# Reshaping an antibody interface with a RelE/ParE family toxin

A helical glutamate, faced by a cluster of antibody arginines, was the most distinctive residue of this site. It belonged to the target, a RelE/ParE family toxin of a type II toxin-antitoxin system from Flavobacteriaceae.

Target sequence: MEINFTTSANISFEDEIEFILRKWNLDEVEKFMNLVDDFVNNLSKNPYLGKKSNKRAIRVFVISKQTTVIYKVFDDINRIDVLYFWNNKRNPKDLKKYII

Starting antibody Fv: VH: EVKLHQSGAELVNPGASVKISCKAPGYPWNQKLMEWVKQRPGHGLEWIGEILLIKNAPNYNEKFKDKATFTADTSSNTAYMQLSSLTSDDSAVYYCAKIPKYYWGQGTTVTVSS VL: DIELTQSPSSMYASLGERVTITCKASQDISKDLNWFQQKPGKSPKTLIYHTDKLADGVPSRFSGSGSGQDYSLIISSLEFEDMGIYYCLQRYKRPRTFGGGTKLELK

All structures and binding changes here were computed predictions, not experimental observations. Binder residues are marked HC (heavy chain) or LC (light chain), and unmarked residues are the target's. Numbering is sequential along each chain and follows no antibody scheme. Each round was compared with the parent, the best design up to that point.

## Round 1: HC L52Q and LC R91K

HC L52, in CDR-H2, lay against target I17 and became glutamine. LC R91, in CDR-L3, formed a salt bridge with that glutamate, E30, and became lysine. The variant was predicted to bind far worse and was dropped.

No reliable model of the complex emerged. Putting a polar amide beside nonpolar I17 may have been costly, but the two replacements could not be judged separately.

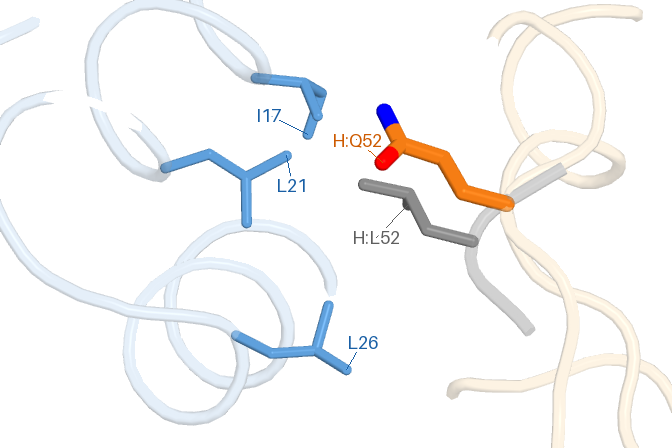
HC L52Q, with the old side chain gray, the new one orange, and target I17, L21 and L26 blue. Here and below, any dashes link polar atoms that lie close in one sampled model; only those that persist from model to model count as bonds in the text.

## Round 2: HC K101R

Arginine replaced HC K101, a CDR-H3 lysine paired with target D37 and D38. This yielded a binder expected to grip about as firmly as the parent, which was retained.

The arginine kept both salt bridges, and HC P100 gained contact with D37. Either positive side chain seemed to suit this acidic patch.

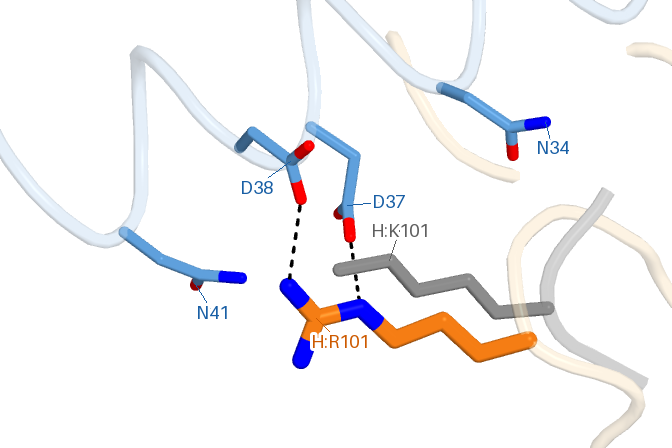
HC K101R beside target N34, D37, D38 and N41.

## Round 3: HC W29N and HC K101Y

HC W29, in CDR-H1, nestled against target F5, F13, V36, D37 and V40 and hydrogen-bonded to D37. It became asparagine, while HC K101, the partner of D37 and D38, became tyrosine. Versus the parent, the variant was predicted to be much the weaker binder and was set aside.

Its placement was uncertain. Losing a broad aromatic surface, a positive charge or both could have been responsible.

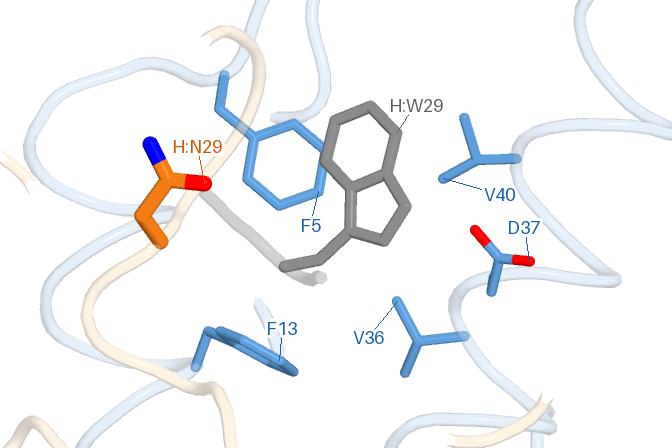
HC W29N, laid onto the parent's pose, with target F5, F13, V36, D37 and V40.

## Round 4: HC L52V

HC L52, next to target I17, was shortened to valine. The computed result was a loss of binding, so leucine stayed.

The new contacts could not be assigned with confidence. Valine is also nonpolar, which suggested that reach and shape mattered here as well as hydrophobicity.

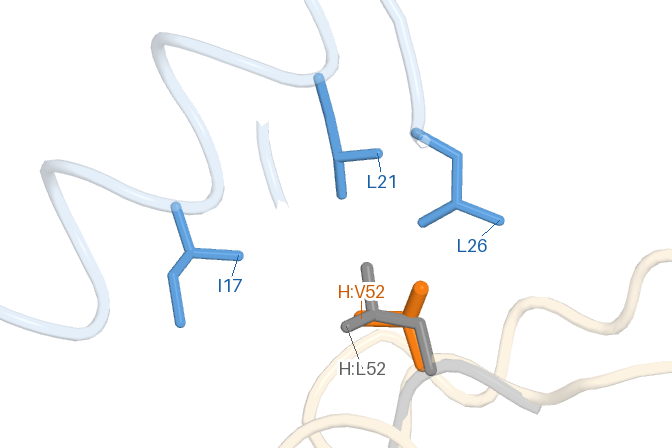
HC L52V near target I17, L21 and L26.

## Round 5: HC W29Y

Tyrosine replaced HC W29 at the patch formed by target F5, F13, V36, D37 and V40. The variant was predicted to bind better and became the parent.

Tyrosine preserved those contacts, including the D37 hydrogen bond. HC Y27 gained packing with I3 and F5, and HC K32 traded packing against M33 for E14. The salt bridges from HC K55 to E18 and HC K101 to D38 disappeared. The smaller ring may have let the loop settle closer to the target's strand.

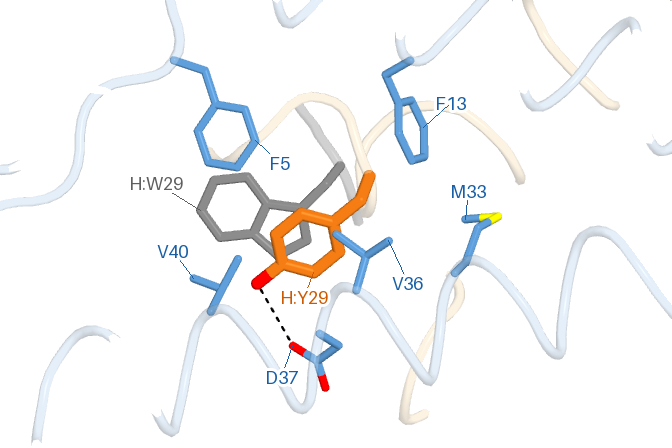
HC W29Y among target F5, F13, M33, V36, D37 and V40.

## Round 6: HC P28L and HC N30T

In CDR-H1, HC P28 rested against target F5 and N10, whereas HC N30 had no lasting contact. Replacing them with leucine and threonine yielded a binder modelled to grip more firmly, and both were carried forward.

HC L28 made no stable contact, but HC T30 met V36 and D37 and hydrogen-bonded to D37. HC K32 regained M33 and HC K101 packed against D37, while HC Y27 lost I3, F5 and V40. Threonine's methyl and hydroxyl plausibly suited this mixed surface, though removing proline could also have helped by freeing the backbone.

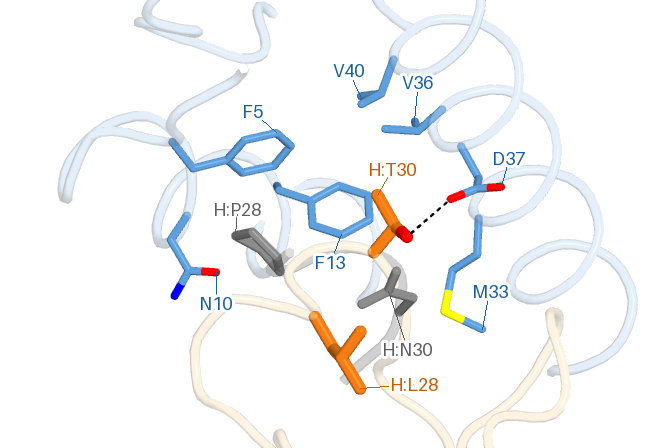
HC P28L and HC N30T with target F5, N10, F13, M33, V36, D37 and V40.

## Round 7: HC K55L

HC K55, in CDR-H2, lay alongside target E18 and was changed to leucine. Against the parent, this variant was expected to be a far weaker binder and was discarded.

No dependable binding geometry was found. Even without a salt bridge, lysine may have offered a favorable charge near E18 that leucine could not supply.

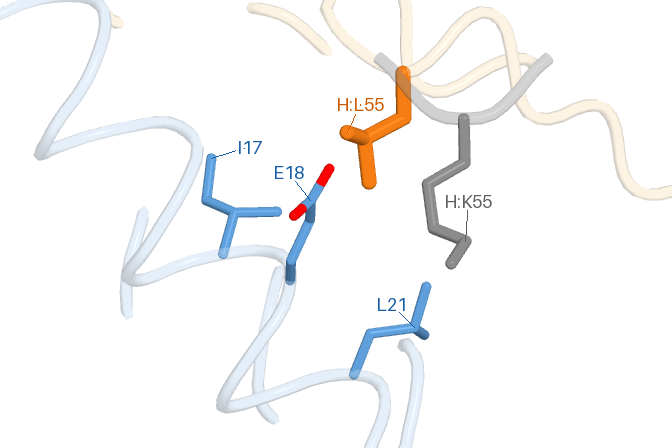
HC K55L beside target I17, E18 and L21.

## Round 8: LC R91K and LC R96A

In CDR-L3, LC R91 paired with target E30, and LC R96 with both D27 and E30. When the binder took on lysine and alanine, respectively, the predicted result was a large loss of binding. Neither was kept.

LC K91 still bridged to E30, but LC A96 had no consistent partner, and acidic HC E35 now sat close to E30. HC K32 lost its N10 hydrogen bond and E14 packing, and HC P100 lost M33. Removing a positive charge probably left repulsion between acids less well offset, although the lysine may have contributed too.

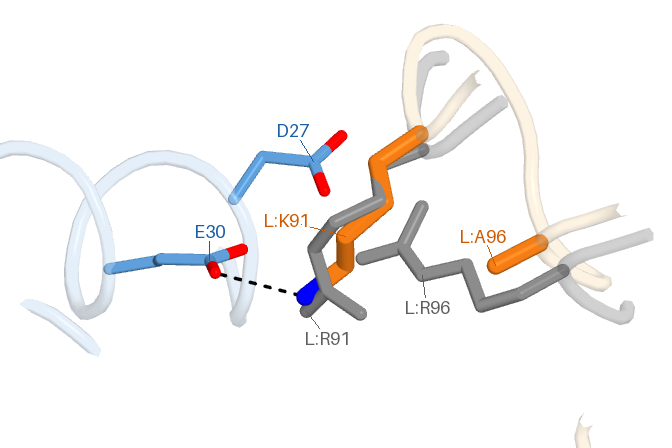
LC R91K and LC R96A with target D27 and E30.

## Round 9: HC L52F and LC R96K

Phenylalanine replaced HC L52 against target I17, and lysine replaced LC R96 opposite D27 and E30. The variant was computed to bind far worse, leaving the parent in place.

The complex could not be modelled with confidence. The ring may have crowded I17, or lysine may have failed to span the acids as arginine's broad guanidinium group had.

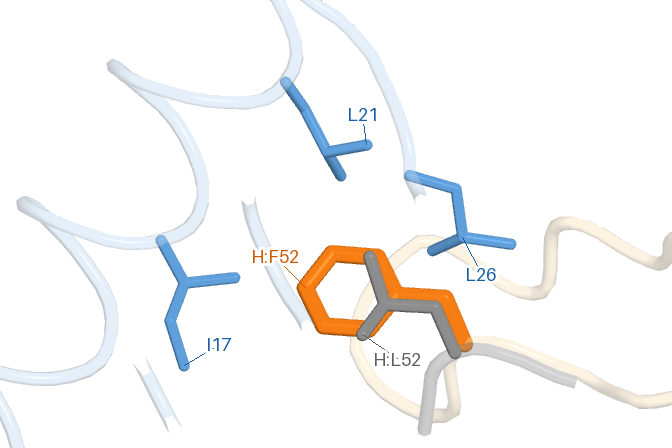
HC L52F near target I17, L21 and L26.

## Round 10: LC R96Q

LC R96, salt-bridged to target D27 and E30, became glutamine. This yielded a binder predicted to hold far less firmly, so arginine remained.

Although no trustworthy structure resulted, this single replacement isolated the position. Glutamine is polar but shorter and neutral, suggesting a need for arginine's charge and perhaps its reach.

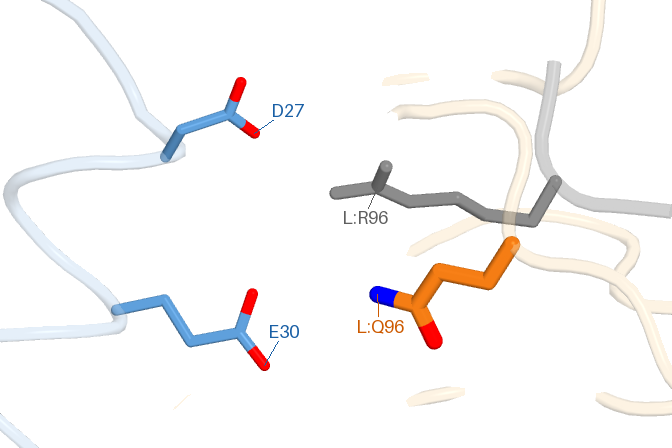
LC R96Q opposite target D27 and E30.

## Round 11: HC T30G and HC K55R

HC T30, which touched target V36 and hydrogen-bonded to D37, became glycine. HC K55, beside E18, became arginine. Versus the parent, the variant was modelled as a much weaker binder and went no further.

HC R55 formed a salt bridge with E18 and reached L21. However, HC G30 only grazed M33, and HC K32 lost its N10 hydrogen bond and M33 packing. A loosened CDR-H1 may have outweighed the new salt bridge, but neither replacement was tested alone.

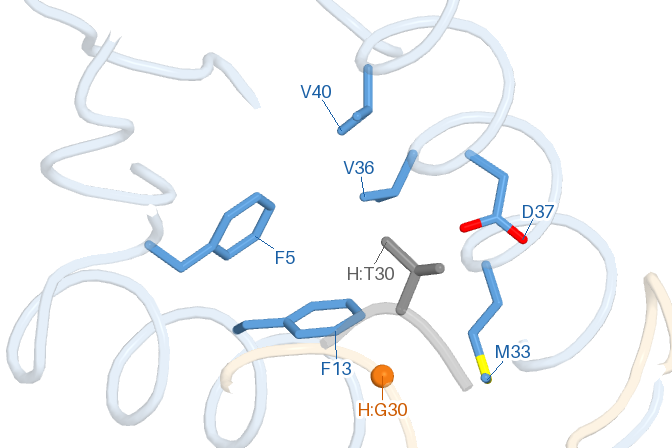
HC T30G with target F5, F13, M33, V36, D37 and V40.

## Round 12: HC K55M

Methionine took the place of HC K55 alongside target E18. The expected result was a loss of binding, and lysine was retained.

Methionine touched both E18 and L21, so packing alone did not explain the decline. As with leucine, the missing charge was a likely cause, while methionine's flexible, unbranched shape may have softened the penalty.

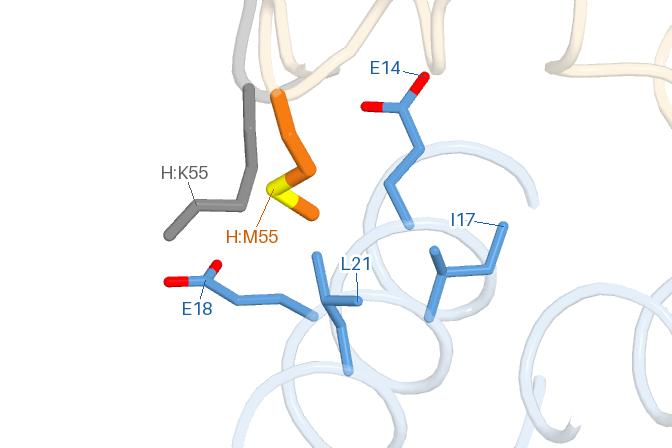
HC K55M beside target E14, I17, E18 and L21.

## Round 13: HC K32Y

Tyrosine replaced HC K32, a CDR-H1 residue that stretched across target F13, E14, I17 and M33, hydrogen-bonded to N10 and formed a salt bridge with E14. The variant was predicted to bind far worse and was rejected.

The tyrosine merely brushed M33, and HC T30 lost its hold on D37. Lysine apparently did two jobs that the ring could not, laying its hydrocarbon stem along a nonpolar surface and delivering a charged tip to polar partners.

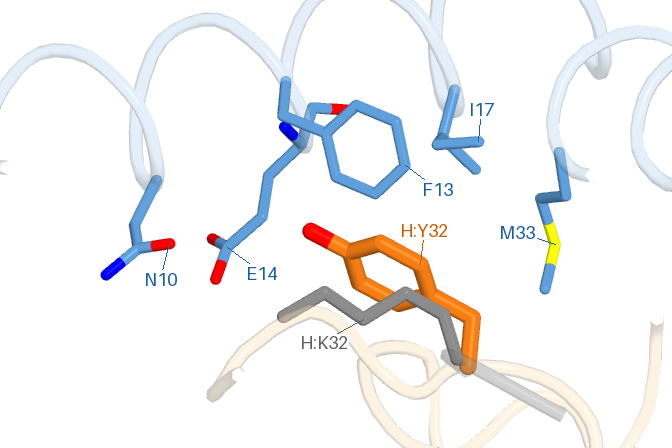
HC K32Y among target N10, F13, E14, I17 and M33.

## Round 14: HC L28I and HC Q31A

In CDR-H1, HC L28 had no persistent target contact, and HC Q31 only skimmed D37. Changing them to isoleucine and alanine yielded a binder computed to grip more firmly, and it became the parent.

Neither new residue engaged the target steadily, so contacts did not explain the gain. One or both may have favored the loop's bound shape.

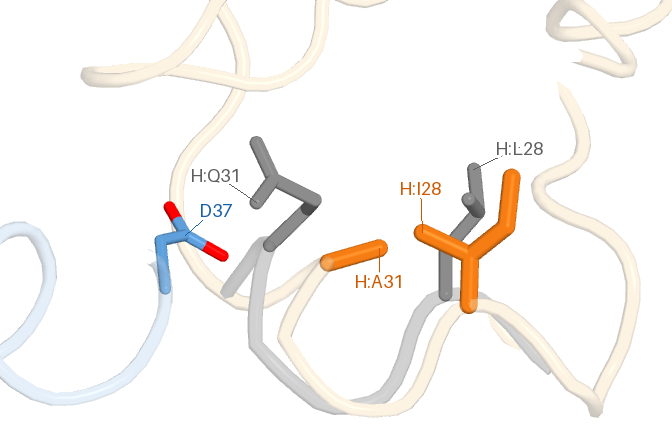
HC L28I and HC Q31A with target D37.

## Round 15: HC L52F and HC K55H

HC L52, against target I17, became phenylalanine, and HC K55, against E18, became histidine. Compared with the parent, the variant was predicted to be by far the weaker binder and was not adopted.

Its position on the target was unresolved. Added bulk near I17 and a mostly neutral side chain near E18 were both plausible causes.

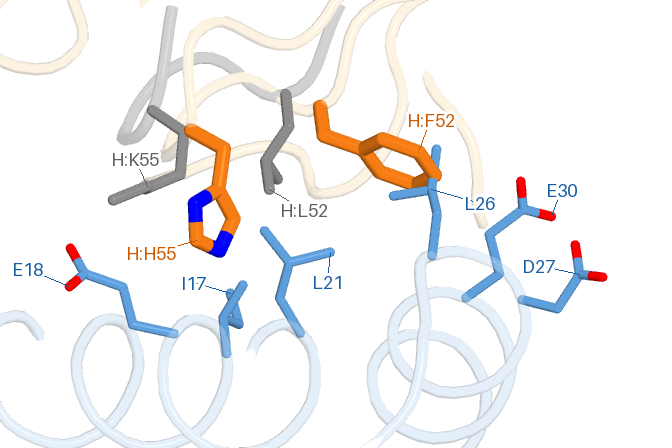
HC L52F and HC K55H, laid onto the parent's pose, with target I17, E18, L21, L26, D27 and E30.

## Round 16: HC K55L and LC R94Y

Leucine replaced HC K55 beside target E18, and tyrosine replaced LC R94, a CDR-L3 arginine bridging to D27 and E30. The modelled result was a large loss of binding, and the parent stood.

No convincing complex was obtained. Tyrosine could not form salt bridges, but HC K55L had already fared very poorly alone, so the effect of LC R94Y remained unknown.

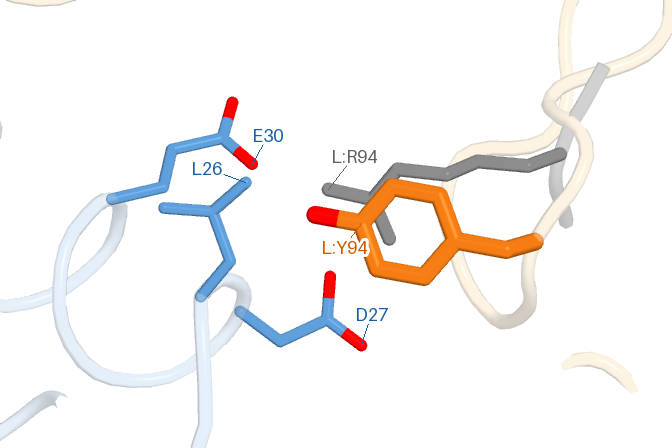
LC R94Y near target L26, D27 and E30.

## Round 17: LC R96Q

Glutamine again replaced LC R96, which in the current parent paired only with target E30. The variant was expected to bind far worse and was dropped.

It again lacked a reliable bound structure. The charge seemed to matter even without a bridge to D27.

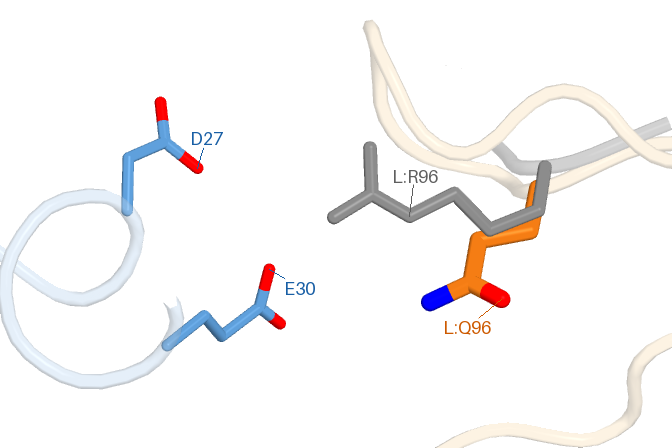
LC R96Q beside target D27 and E30.

## Round 18: HC L33Y

HC L33, in CDR-H1, fitted against target L26, E30 and M33. Replacing it with tyrosine yielded a binder predicted to grip far less firmly, so leucine was kept.

The new contacts were uncertain, but the larger, more polar side chain probably fitted this space poorly.

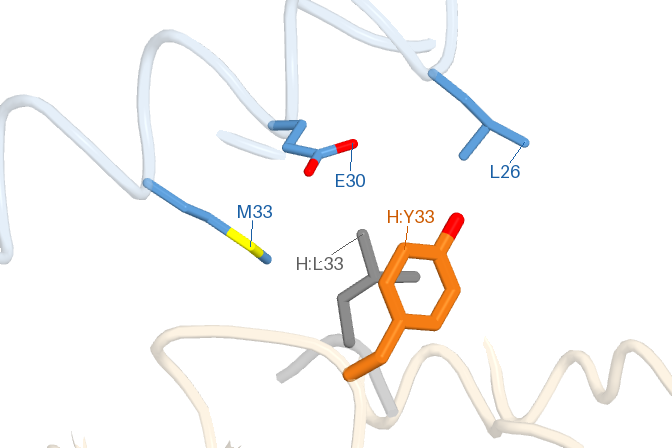
HC L33Y with target L26, E30 and M33.

## The final design: HC P28I, W29Y, N30T and Q31A

The best design came from round 14 and was predicted to bind far better than the start, with all its replacements in CDR-H1.

Final sequence: VH: EVKLHQSGAELVNPGASVKISCKAPGYIYTAKLMEWVKQRPGHGLEWIGEILLIKNAPNYNEKFKDKATFTADTSSNTAYMQLSSLTSDDSAVYYCAKIPKYYWGQGTTVTVSS VL: DIELTQSPSSMYASLGERVTITCKASQDISKDLNWFQQKPGKSPKTLIYHTDKLADGVPSRFSGSGSGQDYSLIISSLEFEDMGIYYCLQRYKRPRTFGGGTKLELK

In its confidently modelled interface, HC Y29 lay against target N4 and F5 and hydrogen-bonded to N4, while HC T30 touched F13 and hydrogen-bonded to D37. HC K98 formed a salt bridge with D37, and HC K101 paired with D38 and hydrogen-bonded to N34.

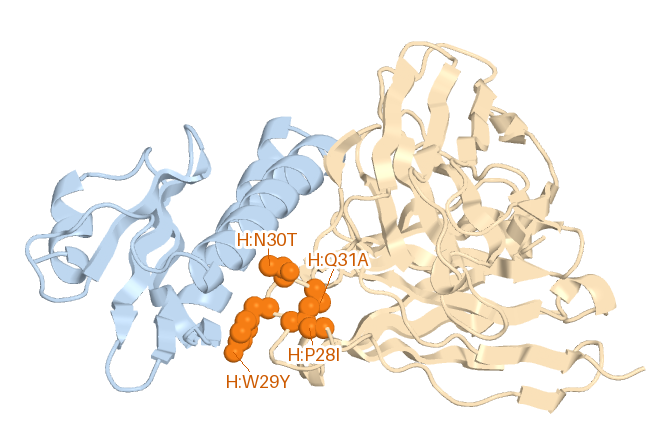
The final complex, with the target pale blue, the binder pale orange and the side chains that differ from the start as orange spheres.

## What this target wanted from a binder

The predictions favored positive charges facing the target's acids. That meant arginines at LC 91, 94 and 96 around D27 and E30, with the clearest evidence for LC 96. It also meant lysine at HC 32 by E14, lysine at HC 55 by E18, and either lysine or arginine at HC 101 by D37 and D38.

Between those charges, they favored leucine at HC 33 against L26 and M33, and at HC 52 against I17. In CDR-H1 they preferred tyrosine at HC 29 near F5 and, on evidence from paired replacements only, threonine at HC 30 for D37, with isoleucine at HC 28 and alanine at HC 31.

They argued against neutral residues at LC 96 or HC 55, tyrosine at HC 32 or HC 33, and a shorter side chain at HC 52. Polar or bulky residues at HC 52 also looked unfavorable, though these were only tried alongside other replacements.